# Editing a nanobody against a DUF4329 protein

The target is a DUF4329 domain-containing protein from Roseovarius.

Target sequence: MRIIAFLALLAATPSAAPAQTADEIGVARHVLSQAQARSVAENREYCGYIGYTAAGQLATTRPRRGHLNYCQPSWPEGLRVVASWHTHGAYDDNAWSEVPTVNDIRADKGEGINGYVGTPAGRLWFLDTRRMEVRQLCSPGCIPADPRHVMGAEGPIARAYTLRELMRREAAQFP

Starting nanobody, numbered sequentially: DVQLQASGGGSVQAGGSLRLSCVASQNIFLFDTAGWYRQVPGSQRERVALINDDYGDFAGSVEGRFTISRDNAKNSIYLQMNNLKPEDSAVYYCRAGNRHKYWGQGTQVTVSS

The predicted pose of the binder on its target:
């Protein structure tokens, strides 16, 4: 009987997302504010990335026009990506568009980055993949809102959700 | 807007099988929860089966007899119903979306003794 010593290759753990900065928040709010009017008018997600150039400057990719409930930006060359951003389209009383989804934060975690989500009410969310939490950075109207948005249409919305709380919230939508 | 089209209902004898299909007009089943509900006249619509990337879930009364599946290339979900019983008779509805509440039109399933 031969004993084969397997050299276990240590799989590189995904790098933790870079720490958030105040400049990053400002860039995210700006790009989401610019995309919001078209996102609302077309009822389509818009998306992109935020990162640093080789010169150390914050930059964003060109906005990609997505779909009703999905947007996949192309991974940029020459940018050290730190976060994604996307919008949630127009107000729809048959939708829960005011809170980031489980899939939103899992996608960012899988890419080793954080995320920003702008909502029809004009909420700005930060998706913290180090802590696996989402939190509102500013109240409704922080970015341009859909004028048709009805406050309270989705019931109570917390300032923050853990991943587990998001999962429970989404399961409760399928009674 | 997104349209869901349910089909595959019909009449069958107890112990028989049926396969329901739900086709979406856009690619909405990718990354989202979807499933099947059923309703008997005079009752509330009840959950039968759900599918997403994390789990499948079934009503206790259908567990082991029903299977849910997804074909993202065809924008479709399916409900395979085996060993059907008269109490499975209902209008069946597909639903999709974690964020959006999309419902299909119903398809009638009738199981005779």
């Amino acid at each position: 009987m031969r004993i084969i010593a397997f050299l276990a290759l240590l799989a590189a753990t995904p790098s933790a997302a870079p720490a958030q900065t105040a400049d990053e928040i400002g860039v995210a709010r700006h790009v989401l504010s610019q995309a919001q009017a078209r996102s609302v008018a077309e009822n389509r997600e818009y998306c992109g990335y935020i990162g640093y150039t080789a010169a150390g400057q914050l930059a964003t990719t060109r906005p990609r026009r997505g779909h009703l409930n999905y947007c996949q930006p192309s991974w940029p060359e020459g940018l050290r990506v730190v976060a994604s951003w996307h919008t949630h389209g127009a107000y729809d009383d048959n939708a829960w568009s005011e809170v980031p989804t489980v899939n939103d934060i899992r996608a960012d975690k899988g890419e080793g980055i954080n995320g920003y989500v702008g909502t029809p009410a004009g909420r700005l969310w930060f998706l913290d993949t180090r802590r696996m939490e989402v939190r509102q950075l500013c109240s409704p109207g922080c970015i341009p809102a859909d004028p048709r948005h009805v406050m309270g249409a989705e019931g109570p919305i917390a300032r923050a959700y853990t991943l587990r709380e998001l999962m429970r919230r989404e399961a409760a939508q399928f009674p | 807007d997104v349209q869901l089209q349910a089909s595959g209902g019909g009449s069958v004898q107890a112990g028989g099988s049926l396969r329901l299909s739900c086709v979406a007009s856009q690619n909405i089943f990718l990354f989202d929860t979807a499933g099947w509900y059923r309703q008997v006249p005079g009752s509330q619509r009840e959950r039968v089966a759900l599918i997403n990337d994390d789990y499948g879930d079934f009503a206790g009364s259908v567990e082991g007899r029903f299977t849910i599946s997804r074909d993202n290339a065809k924008n479709s979900i399916y409900l395979q119903m085996n060993n059907l019983k008269p109490e499975d008779s209902a209008v069946y509805y597909c639903r999709a979306g974690n964020r959006h509440k999309y419902w299909g039109q119903g398809t009638q399933v009738t199981v005779s003794s």

All structures and binding changes here are computed predictions, not measurements.

## CDR3 and its neighbours

Q: How does L50→D + G97→Y + N98→D + R99→K compare with the starting design, our first reference? Binder L50 packs on target F174, G97 grazes it, and N98 contacts target E170. Binder R99 forms a salt bridge with target E45 and hydrogen bonds to target L68, H88 and W96.

A: Predicted binding weakens sharply. No reliable pose emerges, and the four edits cannot be judged separately.

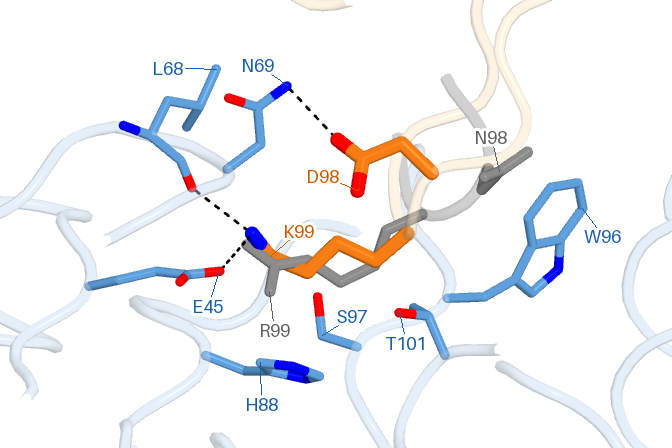
R99→K and N98→D near target E45, H88 and W96, with old side chains gray, new ones orange and target residues blue. These views use one predicted model apiece and draw its polar contacts as dashes; the discussion ignores those that don't recur across predictions.

Q: What about N27→S + F31→S + L50→F + R99→D? Binder N27 brushes target N69, and the F31 backbone hydrogen-bonds to target N103. L50 and R99 meet target F174 and E45, respectively.

A: This variant is predicted to bind far more weakly, with no dependable pose. An aspartate could repel target E45, though the other edits may contribute.

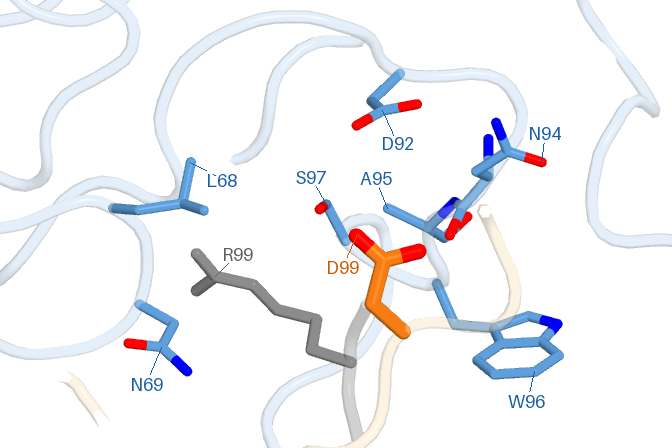
R99→D, overlaid on the reference pose, near target L68, N69 and W96.

Q: What does R95→K do alone? Binder R95 hydrogen-bonds to the target Q173 backbone and packs on target F174.

A: It is predicted to weaken binding. Lysine keeps the charge, but the pose is too uncertain to show what is lost.

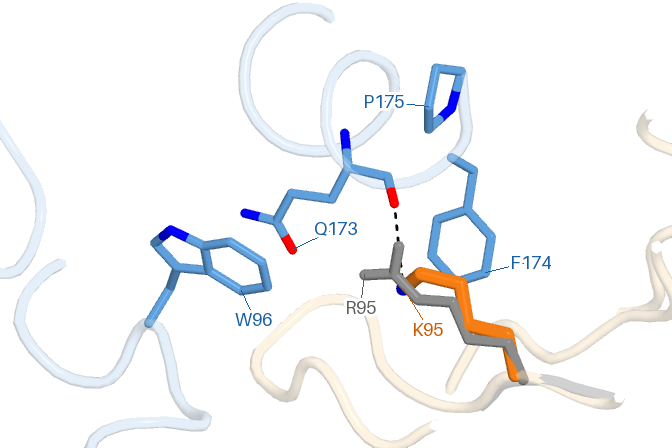
R95→K near target Q173 and F174.

Q: How does D32→L + N98→Y + K101→E + Y102→R fare? Binder D32 hydrogen-bonds to target N69, N98 contacts target E170, K101 rests on target N94 and W96, and Y102 on target L68.

A: The prediction is a large loss of binding. Without a trustworthy pose, the cause stays open.

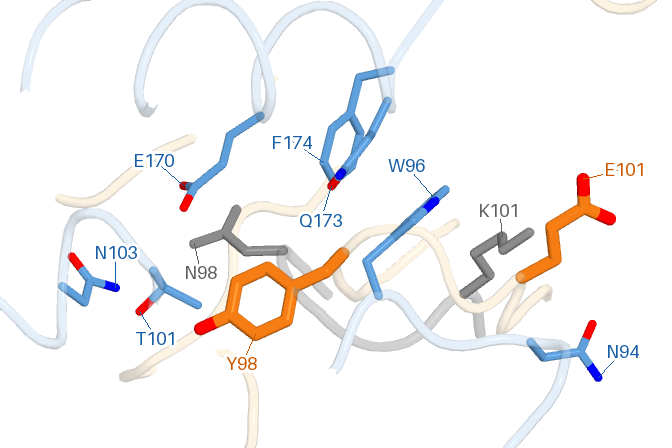
N98→Y and K101→E, overlaid on the reference pose, near target N94, W96 and E170.

Q: What happens with only Y102→R, replacing the binder ring that lies against target L68?

A: Predicted binding weakens, and placement becomes uncertain. A flexible, charged side chain may be a poorer partner for leucine than an aromatic ring.

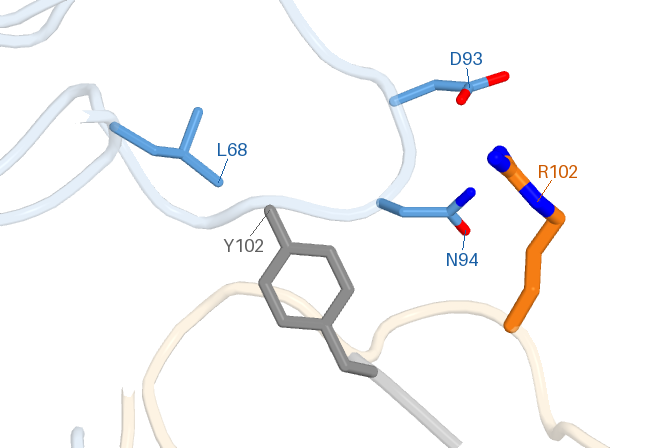
Y102→R, overlaid on the reference pose, near target L68 and N94.

Q: And only N98→Y, where the binder packs on target E170?

A: This too is predicted to weaken binding. The larger ring may fit poorly, but there is no reliable pose to check.

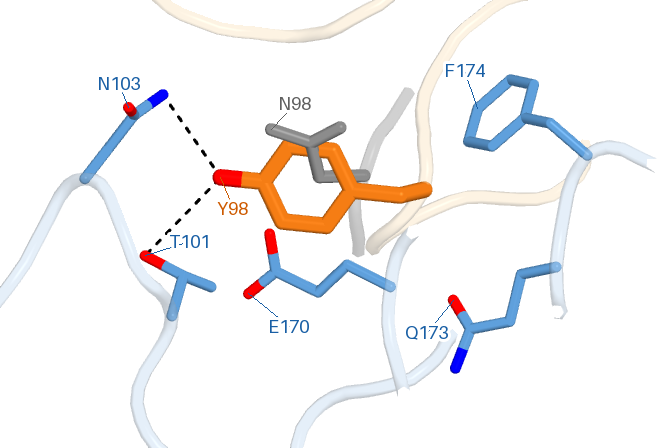
N98→Y near target N103 and E170.

Q: What follows from T33→I + R95→Y + N98→R + R99→L? Binder T33 and R95 touch target F174, N98 touches target E170, and R99 pairs with target E45.

A: Predicted binding drops steeply, leaving no clear pose. Removing both original arginines sacrifices their polar groups, although no edit is isolated.

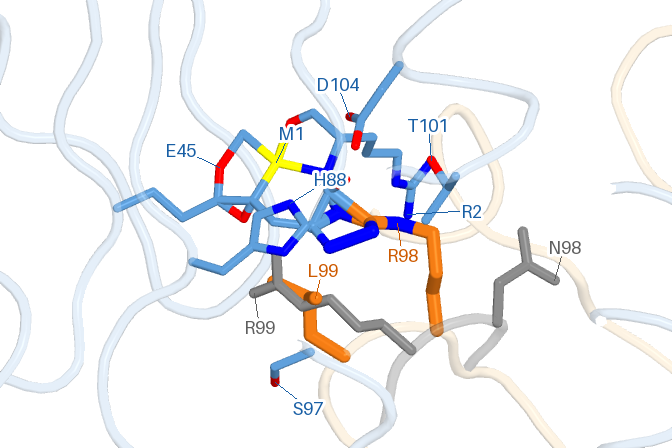
R99→L and N98→R near target E45, H88 and D104.

## Around the target's helices and F174

Q: What is the effect of D32→E + T33→V + N52→Q + G97→F? Binder D32 hydrogen-bonds to target N69, T33 packs on target F174, G97 hardly reaches it, and N52 has no lasting contact.

A: The set is predicted to strengthen binding greatly and becomes the reference. In a shifted pose, binder F97 packs on target W96, E170, Q173 and F174, and V33 on target E170 and F174. Binder Q52 hydrogen-bonds to the target M167 backbone. Binder E32 and D53 form salt bridges with target R106, replacing that of binder D54. Better coverage of the aromatic patch and longer polar reach plausibly help, but the credit belongs to the group.

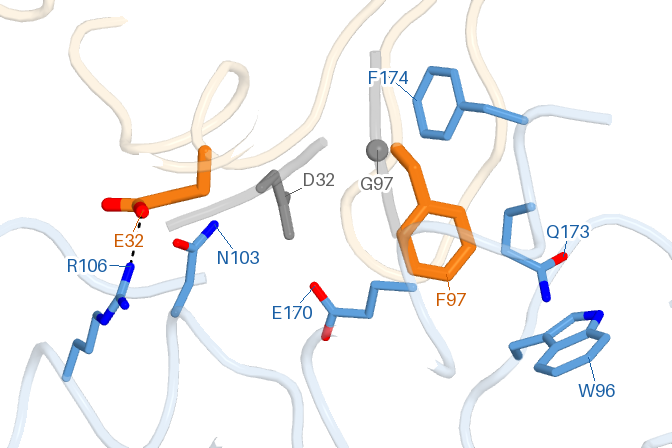
D32→E and G97→F near target W96, R106 and F174, with the old binder overlaid on the new pose.

Q: What does N98→E do, now that the binder N98 backbone hydrogen-bonds to target N69?

A: A large weakening of binding is predicted. Binder E98 hydrogen-bonds to target N69 and touches target M1, but binder R47 stops packing on target F174, and R99 on target N69. Like tyrosine, glutamate may be too large here, and its charge may add to the cost.

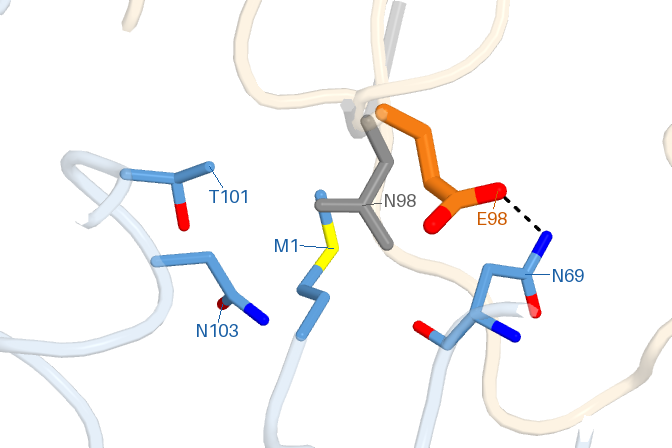
N98→E near target M1 and N69.

Q: How does R95→K fare in this reference, where binder R95 still contacts the target Q173 backbone and F174?

A: Here it is predicted to strengthen binding, and K95 is carried forward. Lysine makes the same contacts, so they do not explain the gain. The same edit hurts the starting design, suggesting that its value depends on the pose or on neighbours such as binder F97.

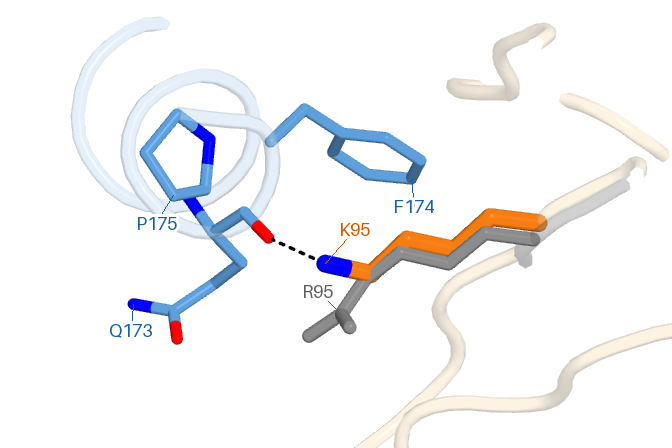
R95→K near target Q173, F174 and P175.

## CDR3 and the pocket at target E45

Q: What comes of V33→I + A34→R + F97→M + R99→Y? Binder V33 and F97 pack on target E170 and F174, A34 skims target F174, and R99 reaches target E45.

A: Binding is predicted to be much weaker, and no convincing pose is found. The pocket and the aromatic patch both change, so either could be responsible.

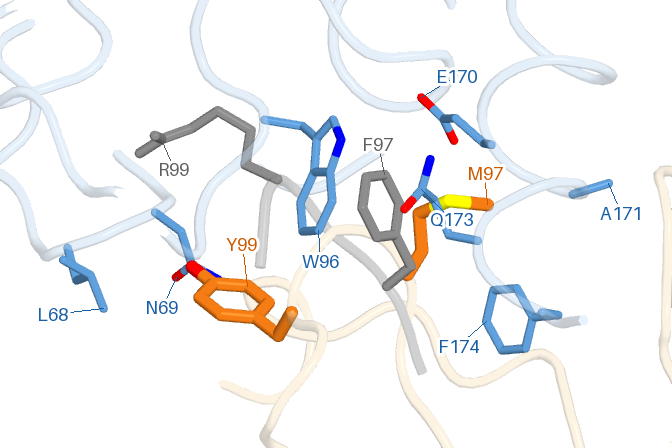
R99→Y and F97→M, overlaid on the reference pose, near target N69, W96 and F174.

Q: What does R99→L do alone? Besides its salt bridge with target E45, binder R99 hydrogen-bonds to target S97 and the backbones of target L68, H88 and W96.

A: Predicted binding weakens. Leucine still packs on target N69, H88 and S97 and keeps the backbone bond to target W96. It loses the salt bridge and the other hydrogen bonds, suggesting that packing cannot replace arginine's charged tip.

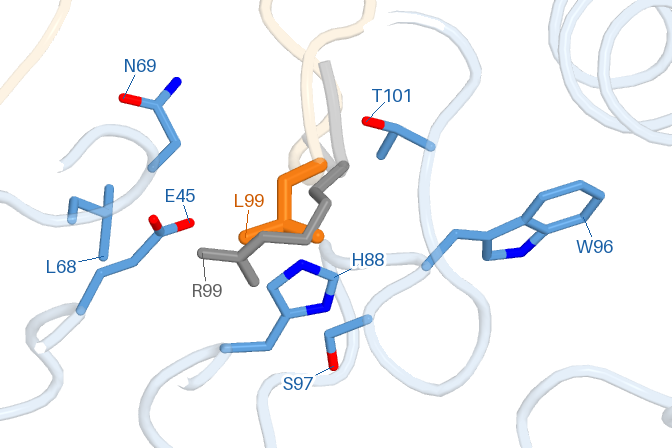
R99→L near target E45, H88 and S97.

Q: What about E32→N + D53→P + K95→R + H100→Y? Binder E32 and D53 pair with target R106, K95 contacts target Q173 and F174, and H100 packs on target L68 and A95.

A: Together they are predicted to weaken binding. Binder Y100 adds a hydrogen bond to target D92, but both salt bridges to target R106 disappear, as does position 95's bond to target Q173. Those losses may outweigh the gain.

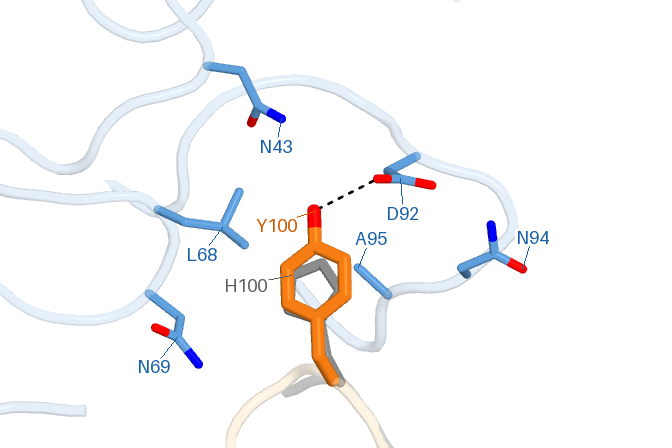
H100→Y near target L68, D92 and A95.

Q: How does H100→L alone affect the binder's contact with target L68 and A95?

A: Predicted binding is essentially unchanged, and the reference keeps H100. Leucine retains both contacts and adds target N69, so this position probably needs packing more than histidine's particular chemistry.

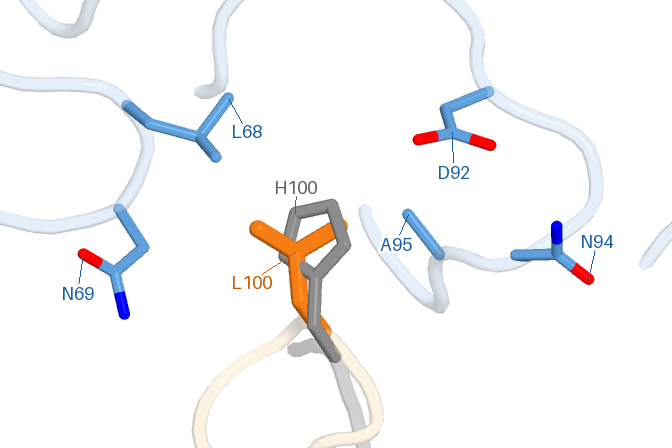
H100→L near target L68, N69 and A95.

Q: What is the result of L30→M + V33→T + A96→V + R99→Q? Binder L30 and A96 lightly touch target N103 and F174, respectively. V33 packs on target E170 and F174, and R99 occupies the target's E45 pocket.

A: Predicted binding falls a long way. The pose shifts, and binder Q99 only grazes target N69 and W96. Binder T33 gains a hydrogen bond to target E170 but leaves target F174, while binder Y37, K95 and Y102 lose hydrogen bonds. The vacated pocket is a likely contributor.

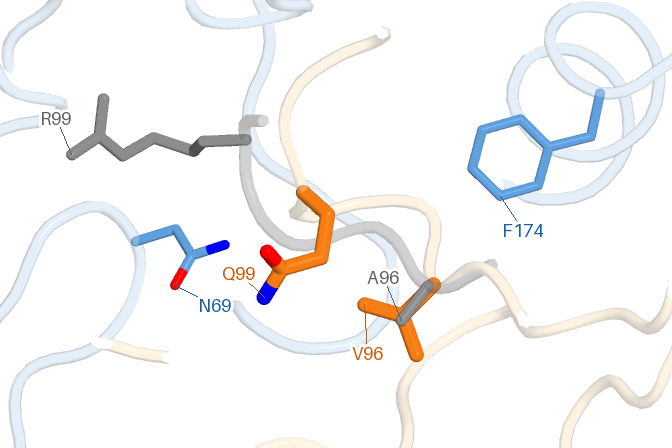
R99→Q and A96→V near target N69 and F174, with the old binder overlaid on the new pose.

Q: What if R99→V is the only edit, replacing the binder's link to target E45, H88 and their neighbours?

A: It is predicted to weaken binding severely. Valine keeps just the backbone bond to target W96 and packing on target S97. It fares worse than leucine, suggesting that reach matters as well as charge.

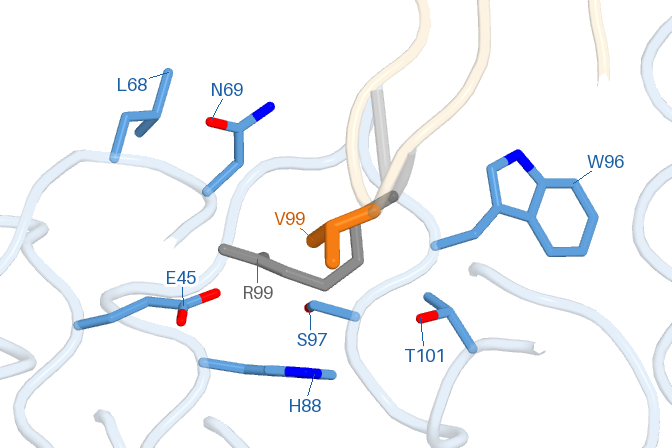
R99→V near target E45, W96 and S97.

## CDR1 and its neighbours

Q: How does L30→N + G35→M + K95→R + Y102→V perform? Binder L30 grazes target N103, G35 grazes target F174, K95 bonds to the target Q173 backbone, and Y102 hydrogen-bonds to target N69.

A: Much weaker binding is predicted. Binder N30 gains a backbone bond to target N103, but the bonds from positions 95 and 102 vanish. Binder M35 packs on target F174, while binder Y37 loses its hold on target F174 and P175. Methionine may crowd out Y37, though this variant cannot establish that.

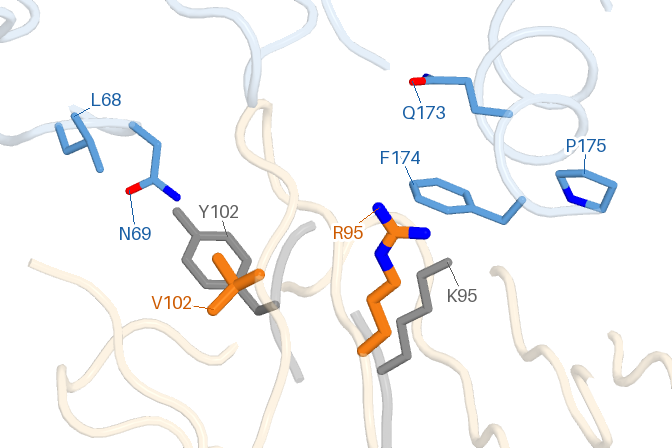
K95→R and Y102→V near target N69, Q173 and F174.

Q: What does F29→S + D53→M + Y55→I + D57→E do? Binder D53 forms a salt bridge with target R106, and the other three have no persistent target contact.

A: The combination is predicted to strengthen binding and becomes the reference. Binder M53 trades the salt bridge for packing on target V102, R106 and M167. The backbones of binder S29 and F31 hydrogen-bond to target N103, and binder E32 to the target V102 backbone, while I55 and E57 make no steady contact. Nonpolar packing and a better seated CDR1 may both contribute.

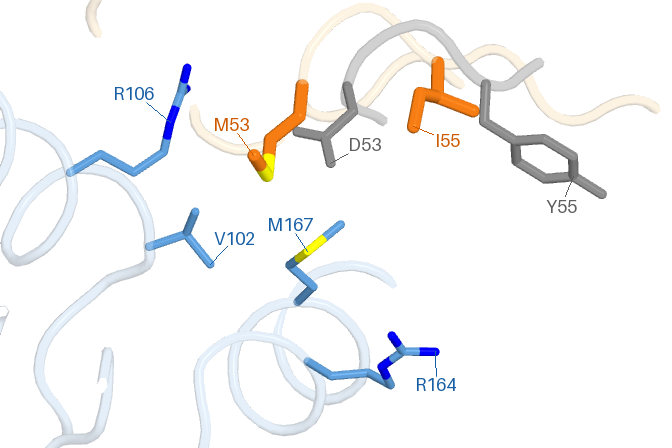
D53→M and Y55→I near target V102, R106 and M167.

## The whole interface

The best design carries F29→S + D32→E + T33→V + N52→Q + D53→M + Y55→I + D57→E + R95→K + G97→F. It is predicted to bind far more strongly than the starting design, with a confidently modelled interface.

Final sequence: DVQLQASGGGSVQAGGSLRLSCVASQNISLFEVAGWYRQVPGSQRERVALIQMDIGEFAGSVEGRFTISRDNAKNSIYLQMNNLKPEDSAVYYCKAFNRHKYWGQGTQVTVSS

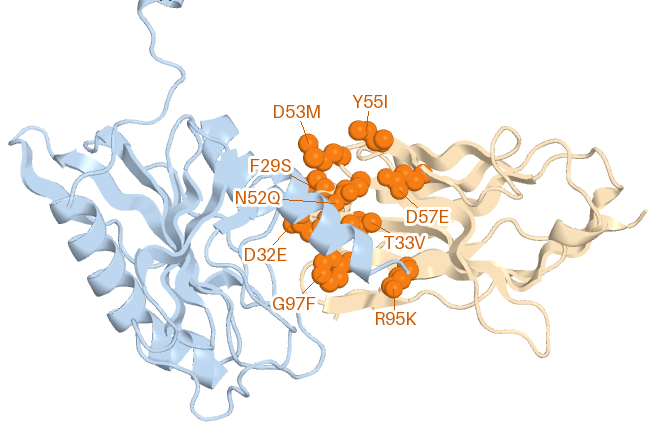
The final complex, with the target pale blue, the binder pale orange and side chains that differ from the start as orange spheres.

The predictions favor arginine at binder position 99, long enough to reach target E45 and able to hydrogen-bond around the pocket. Beside it they favor asparagine at 98 and tyrosine at 102, while 100 accepts histidine or leucine.

Around target F174, they favor nonpolar packing from binder V33, L50 and F97, with Y37, R47 and K95 bonding to the target backbone. Lysine's advantage at 95 appears only in the remodelled interface. Along the target's helices, the favored arrangement has binder E32 and the CDR1 backbone bonding to target N103, with binder Q52 and M53 against target M167. Support for V33, F97, E32, Q52 and M53 comes only from grouped edits.

The predictions argue against short or uncharged side chains at binder position 99, tyrosine or glutamate at 98, arginine at 102, and combinations that pull binder Y37 away from the target's C-terminus.